Substitutions in a nanobody designed against a dephospho-CoA kinase family protein

An arginine in a surface loop, approached by several nanobody side chains at once, is the landmark of this site on the dephospho-CoA kinase/protein folding accessory domain-containing protein. All structures and binding outcomes described here are computed, and none has been measured.

Target sequence, which may be one domain of the protein: MDLGVTRGEVVLSEYQESWVKEFDKVKEEILSVTSLSPDNIQHIGSTSIQGLMAKPVIDIAIGVDDYEDMDENFYKSLSGIGIYRLRVERDDEIVLAKFKDNQFQVHTHFIHLVDKNGAKWNELIKFRDYLRKNEDAKLEYMTLKKSLSSLYAEDRAKYTDSKEAFVKSIINKR

Starting nanobody: QVQLVETGGGLVQPGGSLRLSCTASGFSVSYYPSTWYRQAPGKQRELVAVIIFVDGRINYTDSVRGRFTISRDNTKNMVYLQMNSLKPEDTAVYYCNVLTDDSWGQGTQVTVSS

Here is the predicted structure of the unmutated complex.
Amino acid sequence: MDLGVTRGEVVLSEYQESWVKEFDKVKEEILSVTSLSPDNIQHIGSTSIQGLMAKPVIDIAIGVDDYEDMDENFYKSLSGIGIYRLRVERDDEIVLAKFKDNQFQVHTHFIHLVDKNGAKWNELIKFRDYLRKNEDAKLEYMTLKKSLSSLYAEDRAKYTDSKEAFVKSIINKR
Amino acid sequence: QVQLVETGGGLVQPGGSLRLSCTASGFSVSYYPSTWYRQAPGKQRELVAVIIFVDGRINYTDSVRGRFTISRDNTKNMVYLQMNSLKPEDTAVYYCNVLTDDSWGQGTQVTVSS
């Protein structure tokens, strides 16, 4: 129903068709304030996979030529539509987020700024595309997420870390 | 090393003033919204003030509007909270944050007591 997960919590939602509409809305907002083209912006993660239970948080990839070389005006433009750079250390990406309100406690979107066609971009797209085409893998992932969400309901970091082996196994297929 | 260090807290009488400072090292505050939060004993941490550096928007929670002022000095890589007309209900540990998912500093204690 509603987008958003409180910081530190794990809540799973049944698939919502409105997640694709929300991605499309934010994609258009990003295009309207940047010089990016439509193929620079991709819906990724579990909310991009029809029928897959997911945390109600939209993951978006933005692919650019050099993710570390974006200028201040790029970030200023994104902050104008409520997308703020997060202070987190990540390999091969900068993470930004949109929040439910001005309390900054409930993430509604994560934006992954990466090199287009680089390793991270390819991993994100491969994960999405494989699960879109492979029902058995999608069901396996859903089962794993249900188990981990019960086990780590209040520890989002451990929930995310514990899924990593499955994610890597998908990325390494084909 | 990345650090946020809050200072400037203390004991003050009702009606008094304090200026809190947040010193950032290892990164520039210019890339992120800067916030102050507070947590009173037995209560949840609450937002006090935010400055969105990129467009300069400033918001305050209603209970401090008109009494507190958030500001920033990019040259010193510091964020400030000027607190005037302090009340006993302002007693809390105050934290600065730059919208990270998982880290808070030690905070600085503000105690407003007659």

Numbering is sequential along each chain and follows no antibody scheme. In the starting model, that arginine, target Arg87, lies against binder Val2, Phe27, Tyr32, Val98 and Thr100. Binder Pro33, Val50, Ile52 and Leu99 cover an aromatic patch made of target Tyr84, Phe99 and Phe104, while the CDR3 backbone hydrogen-bonds to target Arg7. Each candidate is made from, and compared with, the best design so far, called the incumbent.

V29I, in CDR1, leaves predicted binding essentially unchanged. Neither valine nor isoleucine keeps a steady contact with the target, so the extra methylene group appears to have nothing to act on. The starting design remains the incumbent.

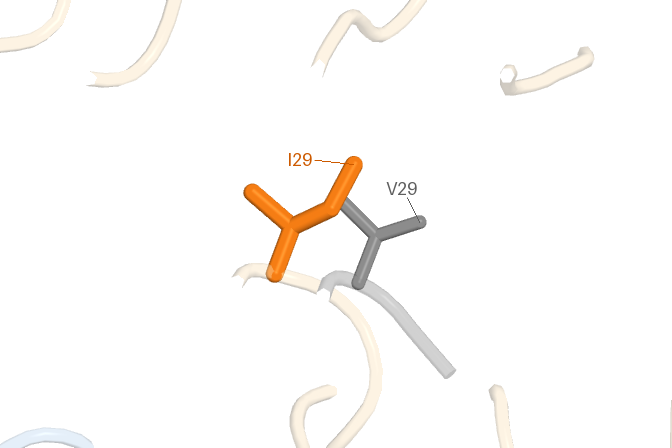
V29I is shown with the old side chain in gray and the new one in orange; target residues, blue in the close-ups, are too distant to be drawn here. The close-ups each come from a single predicted structure, whose polar contacts are dashed; some don't hold up in repeat predictions, and the text doesn't count them.

V50L in CDR2 and T100I in CDR3 are together predicted to impair binding. In the incumbent, Val50 rests on target Phe104, and Thr100 lies against target Arg87 with its backbone bonded to Arg7. The candidate cannot be placed reliably on the target. Both new side chains are larger and could crowd their surroundings, but neither can be singled out, and both are discarded.

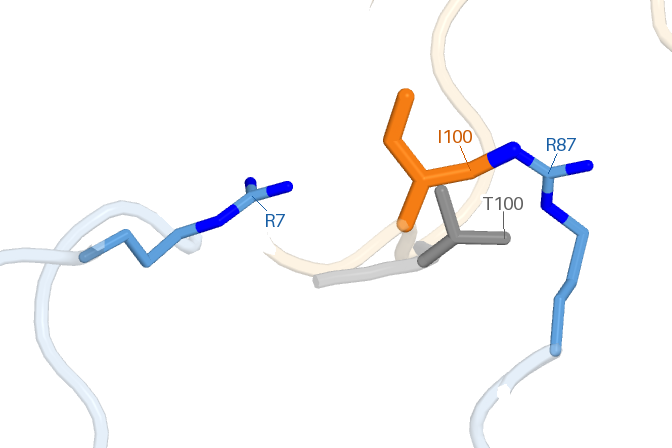
T100I is shown with target Arg7 and Arg87.

With Y31I, in CDR1, predicted binding is about the same. The tyrosine only grazes target Arg85, whereas isoleucine packs against it, and binder Asp101 gains a salt bridge to target Arg7. These added contacts bring no evident benefit, and Tyr31 stays.

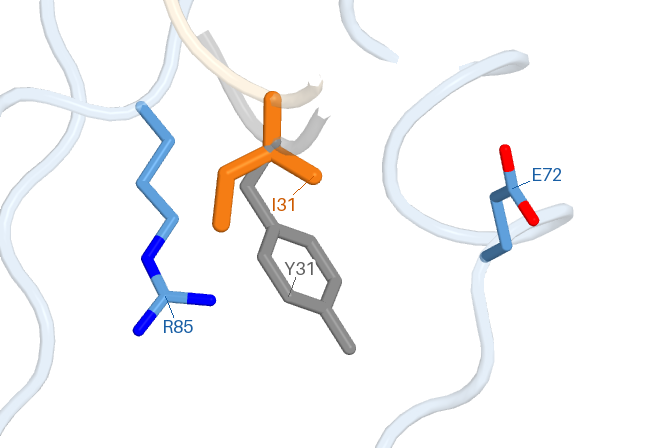
Y31I is shown with target Glu72 and Arg85.

The candidate combining Y32R in CDR1 with F53N in CDR2 is a poorer predicted binder. Tyr32 lies along target Arg85, Leu86 and Arg87 in the incumbent, while Phe53 just reaches target Glu72. No dependable model of the new complex emerges. Repulsion between the introduced arginine and the target's arginines is plausible, although this pair does not separate the two substitutions. Neither is kept.

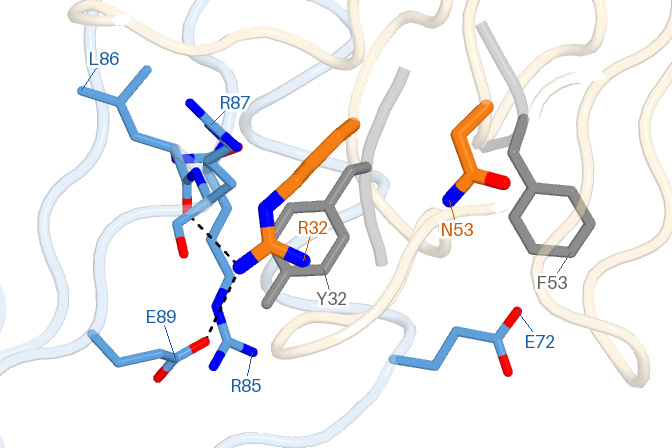
Y32R and F53N are shown with target Glu72, Arg85, Leu86, Arg87 and Glu89.

Pairing I52F in CDR2 with T100D in CDR3 makes no appreciable difference to predicted binding. Phenylalanine sits on target Tyr84, as isoleucine does. Aspartate preserves the backbone bond to target Arg7 and the packing against Arg87, and adds a salt bridge to the latter. The cost of stripping water from the charges may offset their attraction, or the two substitutions may cancel. The incumbent stands.

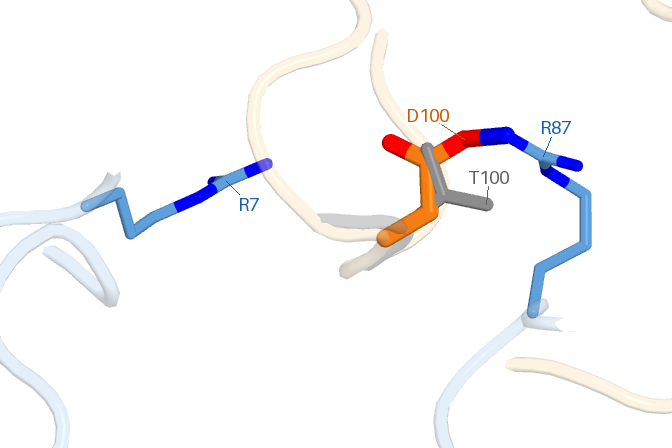
T100D is shown with target Arg7 and Arg87.

Predicted binding is reduced by R57T, in CDR2. The arginine makes only glancing contact with target Ser79 and Tyr84, yet with threonine the nanobody has no well-defined placement. Such light contacts do not readily explain the loss, though the reach or charge of arginine may matter. Arg57 is retained.

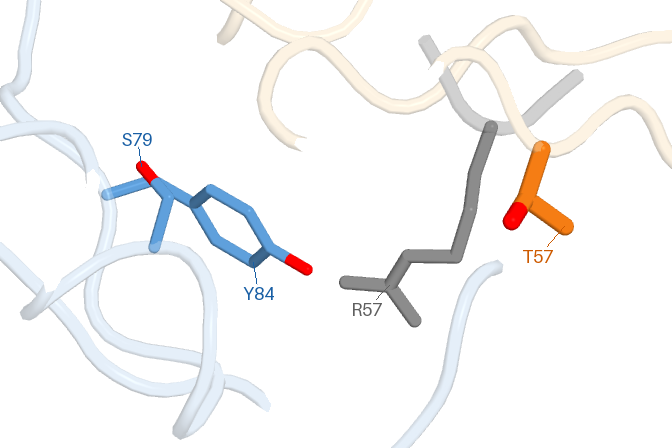
R57T is shown with target Ser79 and Tyr84.

L99Y, in CDR3, is predicted to impair binding. Binder Leu99 nestles among the rings of target Tyr84, Phe99 and Phe104, and the tyrosine variant yields no trustworthy arrangement of the complex. A reasonable inference is that this space suits a compact aliphatic group better than a long, rigid ring with a polar tip. The leucine stays.

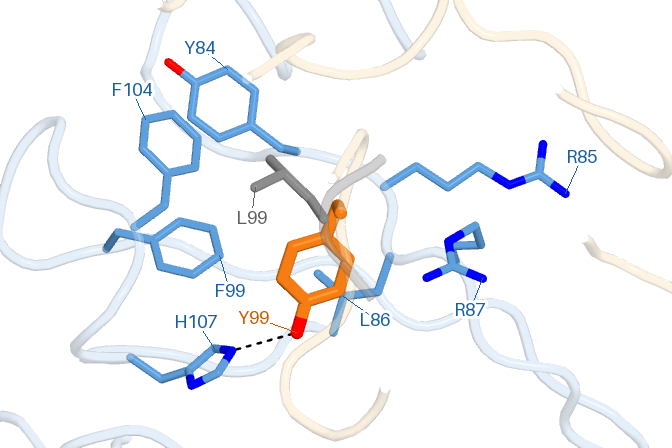
L99Y is shown with target residues including Tyr84, Leu86, Phe99 and Phe104.

S30K in CDR1 together with T100K in CDR3 gives a poorer predicted binder. Ser30 has no lasting target contact, while Thr100 engages target Arg7 and Arg87. The candidate's position on the target is uncertain, but a lysine between those arginines would be expected to meet repulsion. A contribution from S30K cannot be excluded, and both are dropped.

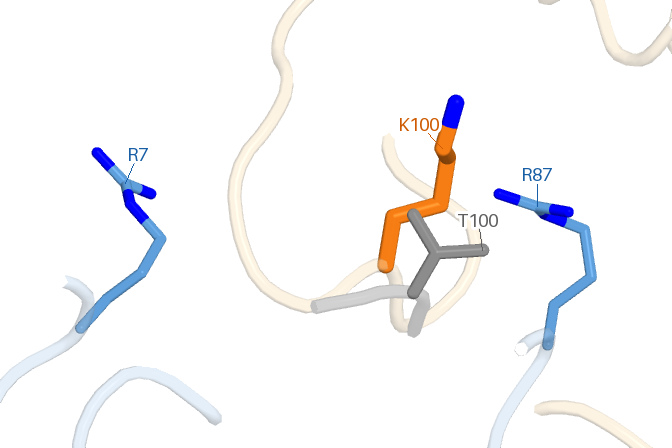
T100K is shown with target Arg7 and Arg87.

P33V, in CDR1, is predicted to improve binding greatly. Proline packs against target Tyr84, whereas valine reaches both Tyr84 and Phe104. Its branched, nonpolar side chain probably covers the aromatic patch more completely, and release from proline's backbone constraint may also help. This candidate becomes the incumbent.

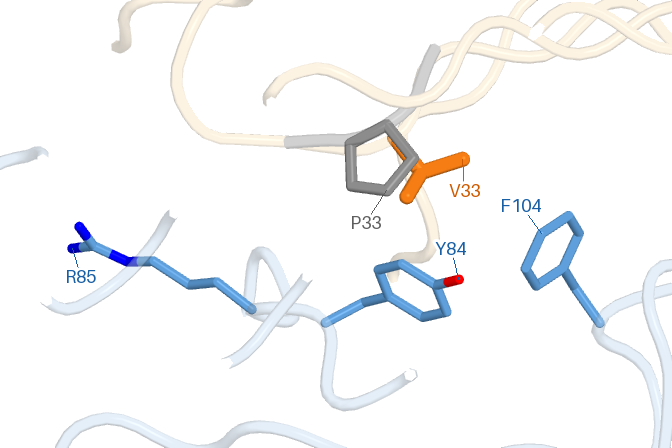
P33V is shown with target Tyr84, Arg85 and Phe104.

When V33G in CDR1 is combined with V54I in CDR2, predicted binding is reduced. Glycine gives up the contacts with target Tyr84 and Phe104, while residue 54 shifts along the target helix from Lys76 and Ser79 to Glu72, Tyr75 and Lys76. Other contacts rearrange: for example, binder Val98 leaves target Arg87, and binder Leu99 exchanges target Phe99 for Tyr84. Uncovering the aromatic patch is a likely cause, although V54I is not tested alone. Both valines are kept.

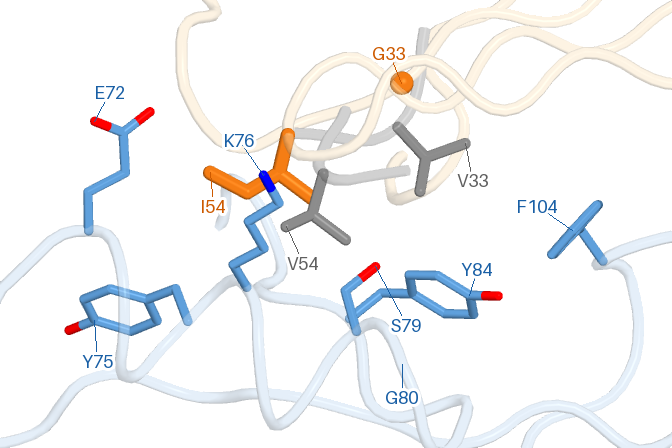
V33G and V54I are shown with target residues including Glu72, Tyr75, Lys76, Tyr84 and Phe104.

Y31F in CDR1 with F53L in CDR2 produces a better predicted binder. Where Tyr31 only brushes target Arg85, Phe31 settles against target Glu72 and Tyr75 on the helix. Residue 53 loses its own contact with Glu72, and binder Leu99 gains a main-chain hydrogen bond with the backbone of target Arg87. The less polar ring may be taking up surface vacated by Phe53, so the substitutions could be cooperating. Both pass into the new incumbent.

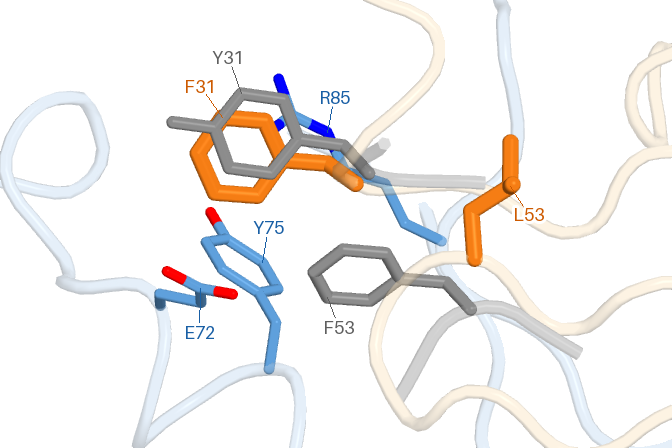
Y31F and F53L are shown with target Glu72, Tyr75 and Arg85.

Predicted binding is effectively unchanged by D101N, in CDR3. Aspartate at this stage only skims target Arg7, Val88, Arg90 and Arg156, and asparagine is similarly loose beside target Arg7 and His107. With no firm salt bridge to lose, removing the charge seems to cost little. The incumbent keeps Asp101.

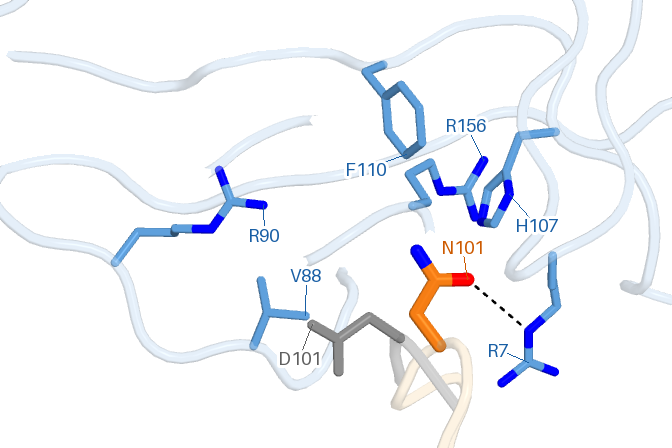
D101N is shown with target Arg7, Val88, Arg90, His107, Phe110 and Arg156.

T100G, in CDR3, improves predicted binding. Threonine's hydrogen bonds to target Arg7 and Arg87 and its packing on Arg87 give way to faint contacts with target Leu86, Arg87 and Val88. Arg87 loses binder Val2 but acquires a hydrogen bond from binder Gln3 and packing from Asp101, while binder Tyr37 loses its bond to the backbone of target Gln103. These exchanges do not clearly account for the gain, and perhaps the loop settles more easily without a β-branched residue. Gly100 is carried forward.

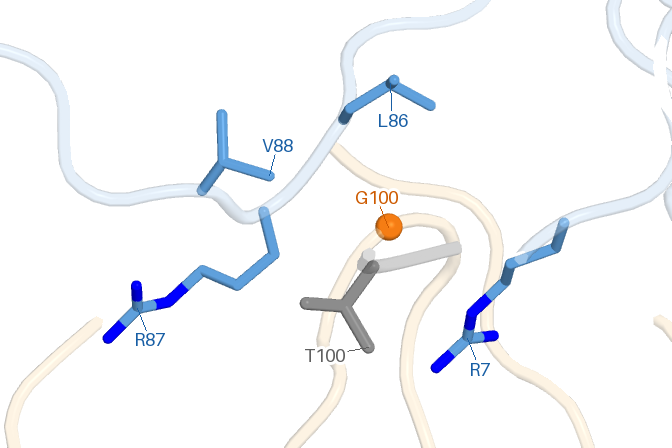
T100G is shown with target Arg7, Leu86, Arg87 and Val88.

With S34L in CDR1 and G100F in CDR3, predicted binding is improved. Residue 34 has no steady target contact in either form. Phe100 restores the backbone bond to target Arg7 and fills a largely nonpolar pocket lined by target Arg7, Leu86, Val88, Phe99, His107 and Phe110, although binder Leu99 loses contact with target Tyr84. Burial of the ring is the more apparent explanation, but Leu34 could contribute from within the nanobody. Both join the incumbent.

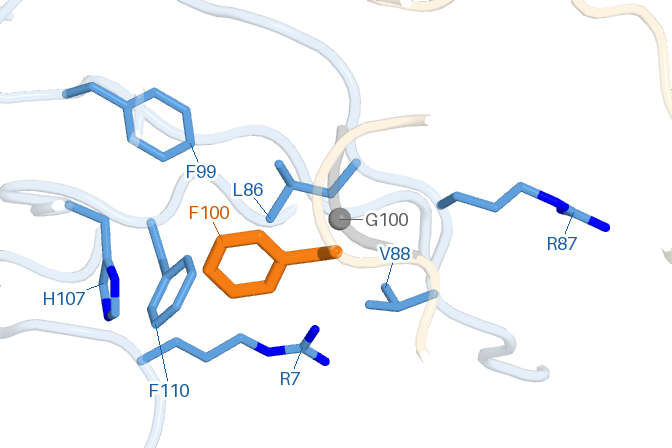
G100F is shown with target Arg7, Leu86, Arg87, Val88, Phe99, His107 and Phe110.

Y32R, now made alone in CDR1, gives a far poorer predicted binder. Tyrosine hydrogen-bonds to target Arg85 and lies across Arg85, Leu86 and Arg87. Arginine finds a hydrogen bond to the backbone of target Leu86, but forfeits that packing and brings its positive charge close to Arg85. Lost packing and repulsion probably both contribute, and Tyr32 is retained.

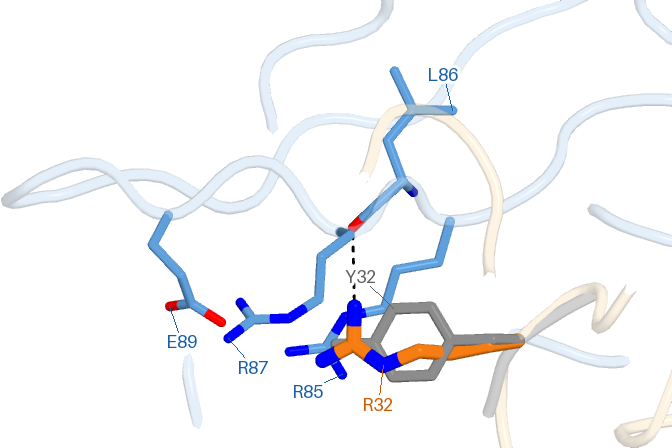
Y32R is shown with target Arg85, Leu86, Arg87 and Glu89.

G26R, in CDR1, has little effect on predicted binding. Glycine is at the margin of contact with target Arg87, and arginine makes no persistent contact at all. A positive charge seems to be tolerated when it stays clear of the target. The substitution is not adopted.

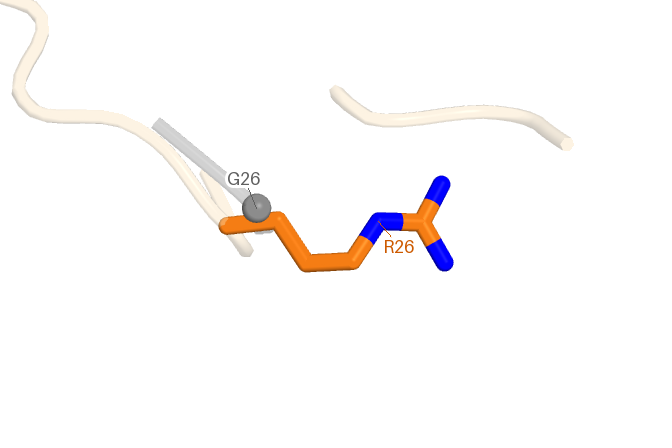
G26R is shown, with no target residue near enough to be drawn.

V54W in CDR2 and F100Y in CDR3 are together predicted to impair binding severely. Tryptophan keeps valine's contact with target Lys76 but trades Tyr75 for Glu72. Binder Phe31 also loses target Tyr75, and binder Asp55 loses both its packing on target Lys76 and its hydrogen bond to Ser79. Tyr100 retains the contacts of phenylalanine and adds a hydrogen bond to target His107. The bulky indole may disturb the fit along the helix, or the hydroxyl may be costly to bury in the pocket. The pair does not distinguish these causes, and neither substitution is kept.

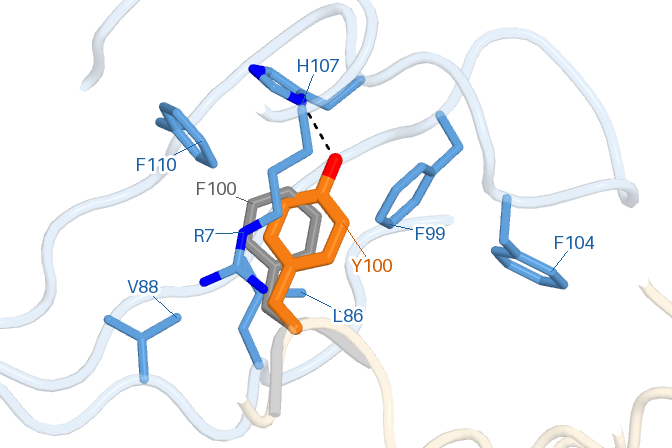
F100Y is shown with target Arg7, Leu86, Val88, Phe99, Phe104, His107 and Phe110.

The best design overall carries Y31F, P33V, S34L, F53L and T100F, the last reached by way of glycine. It is a far better predicted binder than the starting nanobody, and its interface is modelled with confidence.

Final nanobody: QVQLVETGGGLVQPGGSLRLSCTASGFSVSFYVLTWYRQAPGKQRELVAVIILVDGRINYTDSVRGRFTISRDNTKNMVYLQMNSLKPEDTAVYYCNVLFDDSWGQGTQVTVSS

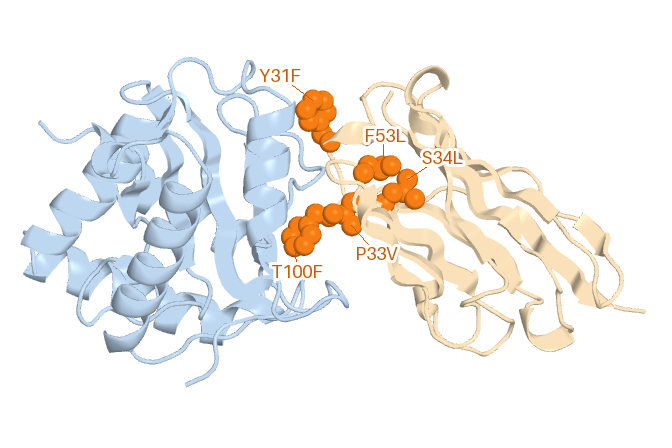
The final complex is shown with the target in pale blue, the binder in pale orange and the side chains that differ from the start as orange spheres.

Against this target, the predictions favor nonpolar side chains sized to their surroundings. On the aromatic patch of target Tyr84, Phe99 and Phe104, they prefer valine to proline at binder position 33 and leucine to tyrosine at 99, with binder Val50 and Ile52 alongside. They also favor designs with phenylalanine at binder position 100, in the pocket by target Leu86, Val88 and Phe110, and at 31, against the helix, although each arrives with a partner substitution. The target's Arg85 to Arg87 loop is best served by binder Tyr32, supported by Phe27, Val98, Asp101 and the backbone of Leu99. Polar contacts complete the modelled interface, with binder Asp55 and Arg57 bonding to target Ser79 and binder Asp102 pairing with target Arg7.

The clearest things to avoid in the binder are arginine at 32, tyrosine at 99 and threonine in place of Arg57. Paired substitutions also cast doubt on glycine at 33, larger residues at 50 and 54, and isoleucine, lysine or tyrosine at 100. An added salt bridge or hydrogen bond is no assurance of better predicted binding here, and the predictions more often reward close nonpolar packing that leaves neighboring contacts in place.